Scientist: The target is the bacterial small ribosomal subunit protein uS9: MAAKETTYVEGIGRRKTASARVRLTPAKETIITVNDKPMTEYFRNLGDQKVLTAVLDTADAGIEHYTITVHVKGSGIAAQADAIRLGIARALVKEKATRRGVLKAAGYLERDQRSVERKKPGLRKARKRPAWSKR

The starting design is this minibinder: ELSLEEILEKAGIGGFSFAERAKDYSEEELVEKWPEFSDEATDEFLDFLIEEAKRNGPDDDDYYDSLIEEYSEVMDELKSLVERAENA

Here is the predicted structure of the unmutated complex.
Amino acid sequence: MAAKETTYVEGIGRRKTASARVRLTPAKETIITVNDKPMTEYFRNLGDQKVLTAVLDTADAGIEHYTITVHVKGSGIAAQADAIRLGIARALVKEKATRRGVLKAAGYLERDQRSVERKKPGLRKARKRPAWSKR
Amino acid sequence: ELSLEEILEKAGIGGFSFAERAKDYSEEELVEKWPEFSDEATDEFLDFLIEEAKRNGPDDDDYYDSLIEEYSEVMDELKSLVERAENA
């Protein structure tokens, strides 16, 4: 049985009401499992499959291989694919921080690539004013 | 490095229910249970994010990213503790 299950790197992604936990472990071949099913069985649409693999290709991770395990919940299949892509991108940066530049430039570290304009930060809720951090 | 108790106290302050489940664990027990514990903690956090998005709307990315960062920090610290205990 596997005694050392801490070699993975984890990333969390979300899109609308979909949320995904992604774990990457170095491997000899890239295998992607989503909710205990092969990625190609979970995502029948080839476009959704490409959403997941494109981030690996961009990160120069196409040379390196991973066992990728994903738990995803919420919303529909397209939002889930987007959530997973963000989770994969975040995990890749955590594994090798030098990837941040290329992944950010490609738009994979943004929550919604189709939205080119971010919400202005000045009108956020007052939740973050340091008062709560002292607890 | 933080002790198990210190990590779980931080997680409890963040409102993560997995800290209550693990309060009585020794480090050895956490190592043994890590696969199940980490999966359960993740599932609870994903459910929390989904419920929060349903309740308050999904658009405040800064809010949700701060929750994700907080969760990830605690889980990474627990994972690091498990790694150290395996090598002891």

All structures and binding effects here are predicted by computation, not measured.

Is binding predicted to be lost with Y64F?

Colleague: No, it's preserved in the model. The binder's Tyr64, in helix 4, lies against the target's Arg14, and phenylalanine does the same, so the hydroxyl seems dispensable. With no gain, the starting design stays as the reference, the best so far.

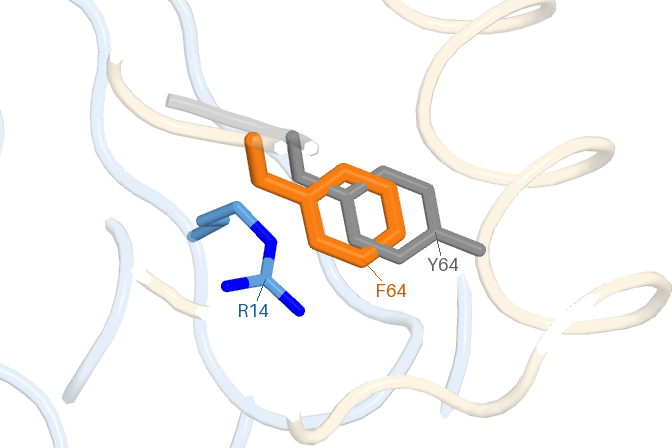
Y64F beside the target's Arg14, with the old side chain gray, the new one orange and target residues blue. The close-ups each come from a single predicted structure, whose polar contacts are dashed; the discussion ignores those that don't recur across predictions.

Scientist: How would you classify the predicted effect of D62E on binding: increased, decreased or unchanged?

Colleague: Essentially unchanged. Asp62, also in the binder's helix 4, only grazes the target's Arg111, and the longer glutamate finds no lasting partner. There seems little to lose here, and the reference stands.

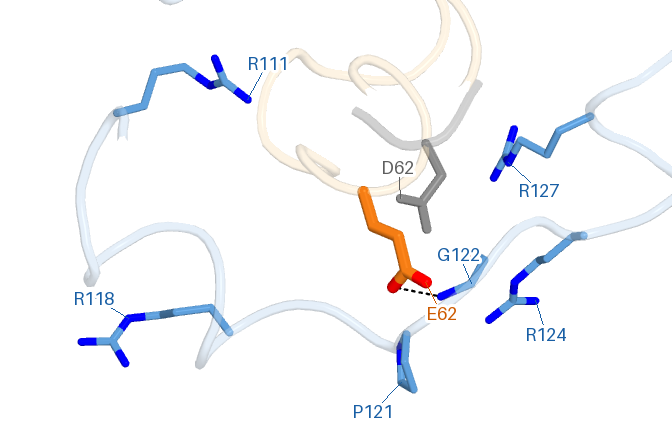
D62E with target residues including Arg111, Arg118, Arg124 and Arg127.

Scientist: Does Y64K make this a weaker binder in the predictions?

Colleague: Yes, far weaker, and it is dropped. The candidate has no reliable pose, so its contacts can't be read. Lysine plausibly fails because it puts a positive charge by the target's Arg14 and removes the ring that both tyrosine and phenylalanine offer.

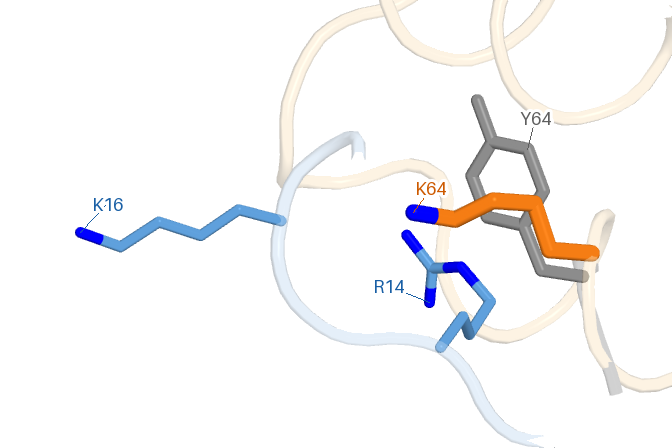
Y64K laid onto the reference's pose, with the target's Arg14 and Lys16.

Scientist: Does D60K cost any predicted binding?

Colleague: No, it's about the same, and the reference stays. The binder's Asp60, in the loop before helix 4, brushes the target's Lys125 and Arg127. Lysine holds no steady contact, and the pose shifts. Reversing a charge near basic residues sounds risky, but the original contact may be too faint to matter.

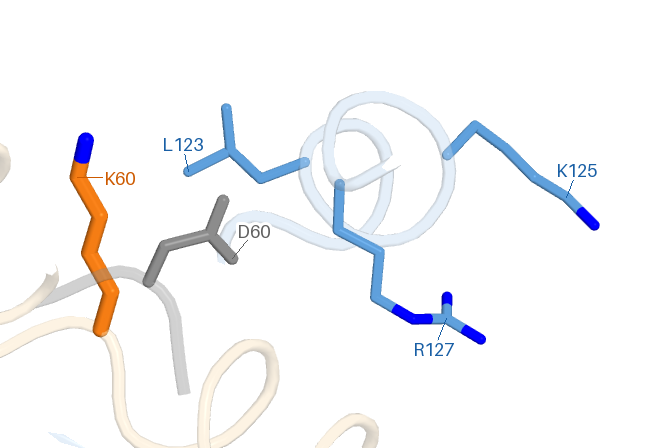
D60K with the target's Leu123, Lys125 and Arg127.

Scientist: Is modelled binding increased, decreased or unchanged by P58R?

Colleague: Effectively unchanged, so it isn't adopted. In the same loop, the binder's Pro58 hydrogen-bonds through its backbone to the target's Arg14 and rests against Lys16. Arginine keeps both contacts, as one might expect when the bond comes from the backbone. Elsewhere, the binder's Leu46 loses touch with the target's Arg21 at no evident cost.

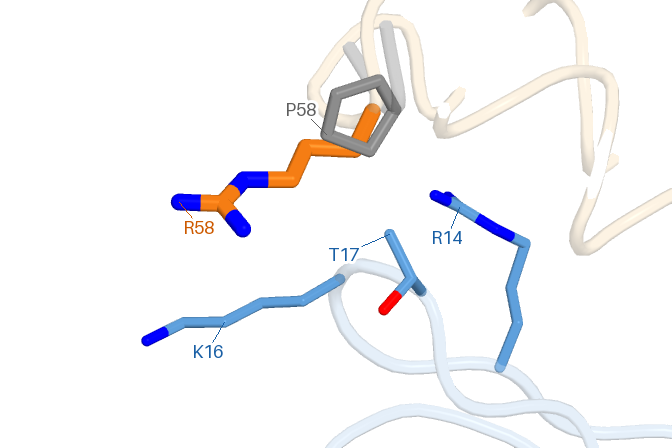
P58R with the target's Arg14, Lys16 and Thr17.

Scientist: Would E83I be expected to weaken the binder?

Colleague: No, predicted binding holds level. Glu83 in the binder's helix 4 leans on the target's Thr6, and so does isoleucine, suggesting that the charge is unnecessary. The binder's Val82 loses its contact with Thr6, and Lys79 its bond to that residue's backbone. We keep the reference.

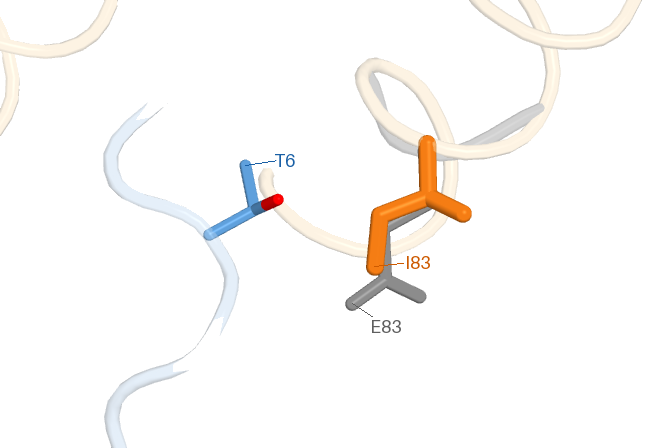
E83I by the target's Thr6, with the old binder laid onto the new pose.

Scientist: Is binding lost in the model with P35K+F45L?

Colleague: Yes, it declines sharply, and the pair is discarded. Both sit in the binder's helix 3, where Pro35 just reaches the target's Glu5 and Phe45 just reaches Ile12. The candidate can't be placed with confidence, and such light contacts don't explain why. Either mutation might disturb the binder's own structure, but their effects can't be separated.

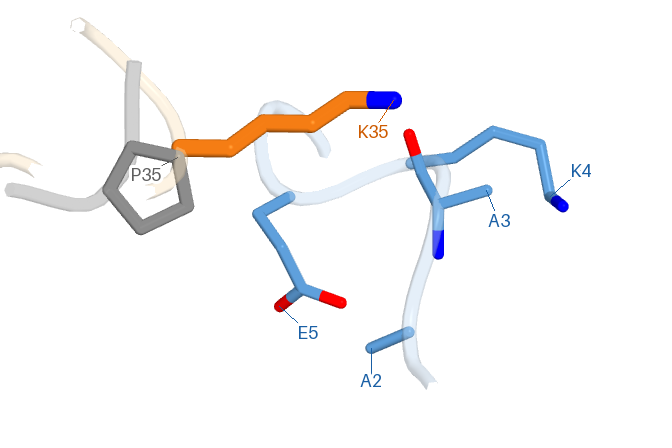
P35K laid onto the reference's pose, with the target's Ala2, Ala3, Lys4 and Glu5.

Scientist: How would you class the computed effect of I50M?

Colleague: Binding is about unchanged. Ile50 in the binder's helix 3 nestles against the target's Ser19 and Lys73, while methionine reaches Lys73 and Gly74. New backbone hydrogen bonds link the binder's Asp43 to the target's Lys73, and its Leu46 to the target's Ser19. Either nonpolar side chain appears to fit, and the reference remains.

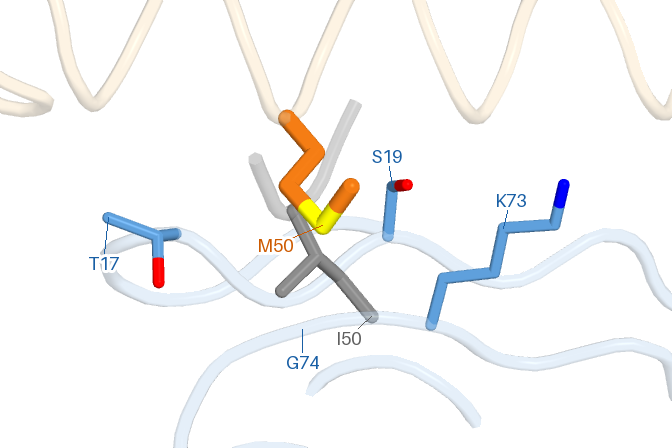
I50M with the target's Thr17, Ser19, Lys73 and Gly74.

Scientist: Does I13S+G14R give a weaker predicted binder?

Colleague: No, a stronger one, and it becomes the reference. Neither Ile13 nor Gly14, in the binder's helix 1, has a steady target contact. Afterward, Ser13 still has none, and the binder's new Arg14 only skims the target's Ser133. Elsewhere, the binder's Trp34 gains contact with the target's Glu5, and its Phe45 with Ile12. The benefit may be indirect, and neither mutation can take the credit alone.

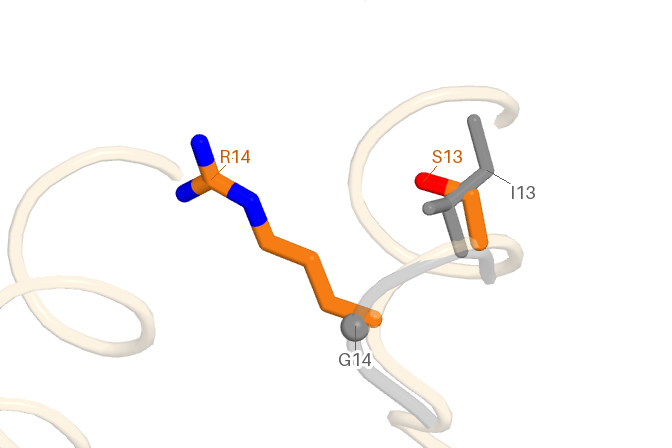
I13S+G14R, with the old binder laid onto the new pose and no target residue close enough to be drawn.

Scientist: On that new reference, is predicted binding lost with T42S?

Colleague: No, it's gained, and T42S joins the reference. Thr42 in the binder's helix 3 sits against the target's Arg21 and hydrogen-bonds to Arg23. Serine stays against Arg21 and bonds to it instead. The pose shifts, and the binder's Ser38 adds a backbone bond to the target's Arg23. The binder's Glu44 and Phe45 meet the target's Trp132, with Phe45 leaving Ile12. Shedding a methyl group may let the helix settle better while keeping a hydroxyl for bonding.

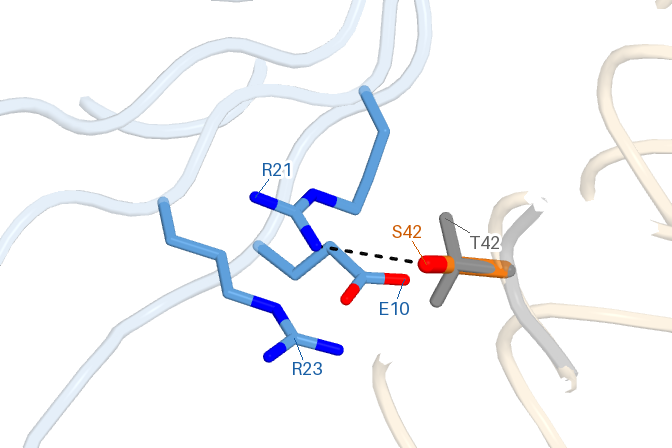
T42S with the target's Glu10, Arg21 and Arg23, the old binder laid onto the new pose.

Scientist: Do the predictions put binding up, down or level with W34N?

Colleague: Far down, so the reference keeps Trp34. This helix 3 residue covers the target's Glu5 and Thr6 and hydrogen-bonds to Tyr8. With asparagine, no trustworthy pose emerges. A small amide can hydrogen-bond, but it probably can't replace the indole's reach and broad surface.

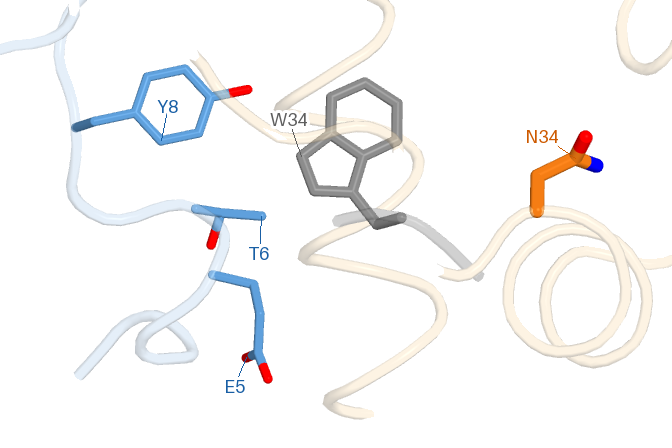
W34N laid onto the reference's pose, with the target's Glu5, Thr6 and Tyr8.

Scientist: Is the binder modelled as weaker with K79Q?

Colleague: No, binding is much the same, and the reference stands. Lys79 in the binder's helix 4 lies along the target's Thr6 and Tyr8 and hydrogen-bonds to their backbone. Neutral glutamine does all of that too, so donating hydrogen bonds seems to matter more than charge.

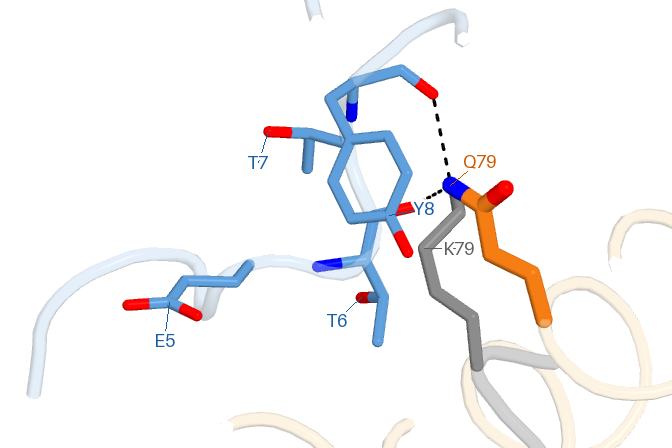
K79Q with the target's Glu5, Thr6, Thr7 and Tyr8.

Scientist: Is any binding expected to be lost with D39Y?

Colleague: No, it's roughly preserved in the prediction. Asp39 in the binder's helix 3 forms salt bridges with the target's Arg21 and Arg23, which tyrosine gives up to rest on His71. The binder's Asp43 gains contact with the target's His71 and a salt bridge to Lys73, which the binder's Leu46 now touches too. Meanwhile, the binder's Glu44 and Phe45 leave the target's Trp132. Gains may offset losses, and the mutation isn't kept.

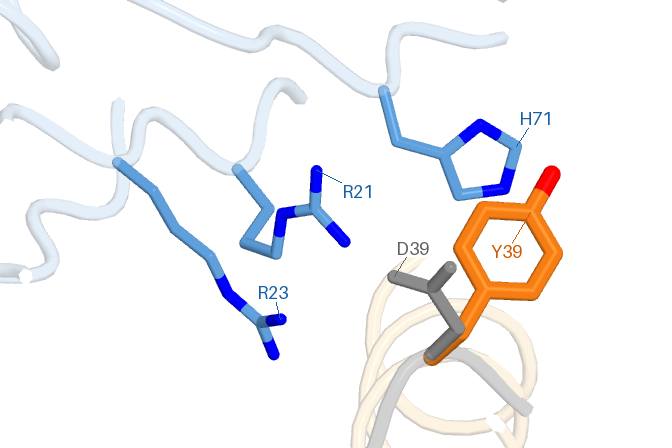
D39Y with the target's Arg21, Arg23 and His71.

Scientist: Would you classify computed binding with K79R as increased, decreased or unchanged?

Colleague: Unchanged, near enough, so the reference keeps lysine. Arginine makes the same backbone hydrogen bonds and close contacts with the target's Thr6 and Tyr8. Like lysine and glutamine, it is a long, flexible donor, which seems to be enough.

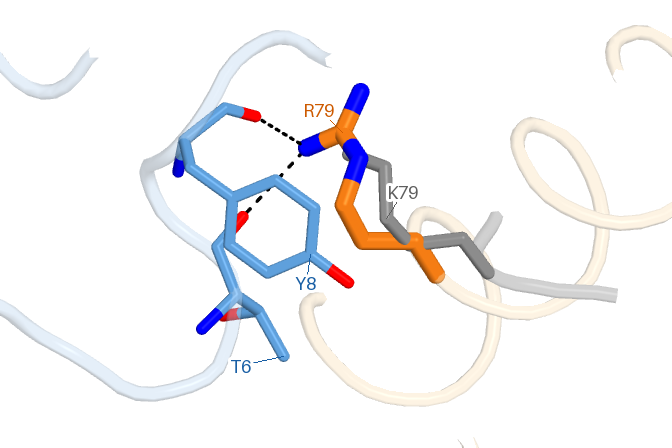
K79R with the target's Thr6 and Tyr8.

Scientist: Does S38R+S42Y make for weaker predicted binding?

Colleague: Yes, weaker, and the reference keeps both helix 3 serines. The binder's Ser38 hydrogen-bonds to the target's Arg23. Arginine instead forms a salt bridge and a hydrogen bond with the target's Glu5, and bonds to Tyr8, but it lies against the like-charged Arg23. At binder position 42, tyrosine swaps serine's bond to the target's Arg21 for one to Glu10, while touching Ile12 and Arg21.

The binder's Tyr71 loses its hold on the target's Glu10 and Ile12, although the binder's Phe45 regains Ile12 and its Asp43 pairs with the target's Lys73. Repulsion or crowding could outweigh the new contacts, but neither mutation can be singled out.

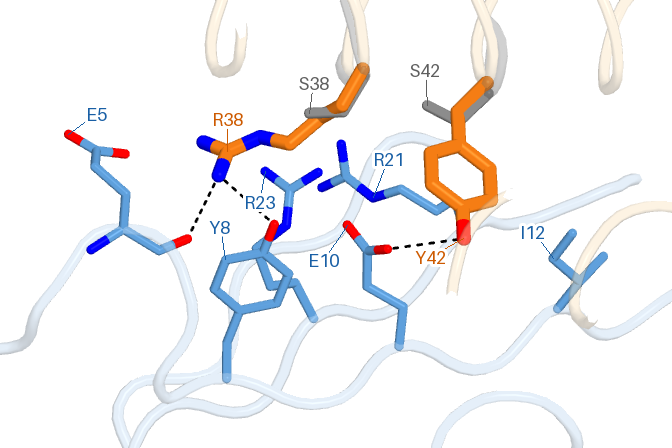
S38R+S42Y with the target's Glu5, Tyr8, Glu10, Ile12, Arg21 and Arg23.

Scientist: Is modelled binding lost with L46K+P58Q?

Colleague: Yes, it falls steeply, and the pair is rejected. Leu46 in the binder's helix 3 spans the target's Ser19, Ala20, Arg21 and His71, whereas lysine retains only Ser19 and His71. The binder's Gln58 keeps proline's contacts with the target's Arg14 and Lys16. The pose moves, parting the binder's Glu44 from the target's Trp132 and loosening its Asp47 against Lys73. I suspect the lysine, a positive charge on an already basic surface, since position 58 tolerates arginine. Neither mutation appears alone, though, so that remains an inference.

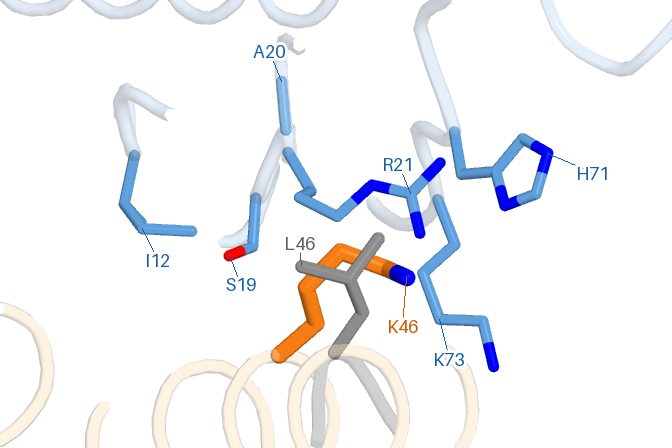
L46K with target residues including Ser19, Ala20, Arg21 and His71.

Scientist: Which design comes out best overall?

Colleague: The one carrying I13S+G14R+T42S, which is predicted to bind far better than the start, with a confidently modelled interface: ELSLEEILEKAGSRGFSFAERAKDYSEEELVEKWPEFSDEASDEFLDFLIEEAKRNGPDDDDYYDSLIEEYSEVMDELKSLVERAENA

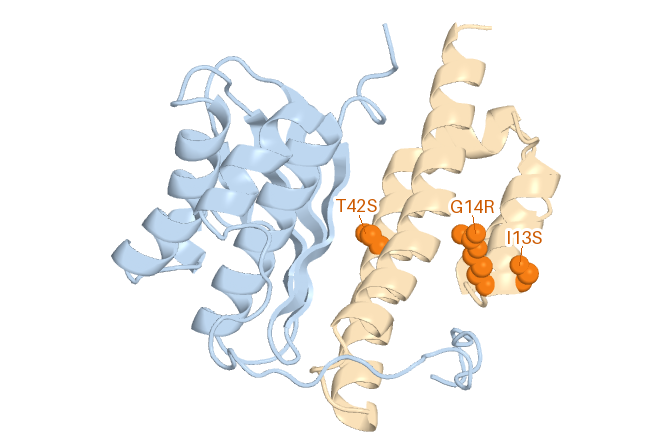
The whole final complex, with the target pale blue, the binder pale orange and side chains that differ from the start as orange spheres.

Scientist: So what does this target want from a binder?

Colleague: The predictions favor an interface carried by helices 3 and 4. Their clearest preferences are the binder's Trp34 against the target's Glu5, Thr6 and Tyr8, and an aromatic ring at binder position 64 against the target's Arg14. Serine at binder position 42 suits the target's Arg21. Ser13 and Arg14 in the binder help as a pair, apparently indirectly. Less certainly, the binder should keep Ser38 by the target's Arg23, and a nonpolar Leu46 over the target's strand from Ser19 to Arg21.

Acidic binder residues complement the basic surface: Asp47, Asp61, Asp65 and Asp76 pair with the target's Lys73, Arg14, Arg90 and Lys94, respectively, though no mutation tests them. Binder position 79 accepts a long hydrogen-bond donor, and positions 39, 50, 58, 60, 62 and 83 tolerate the single substitutions tried.

The predictions argue against shrinking Trp34 to asparagine, putting lysine at 64, or making P35K+F45L. They also disfavor the pairs that bring bulk or positive charge to binder positions 38, 42 and 46, facing the target's Arg21 and Arg23.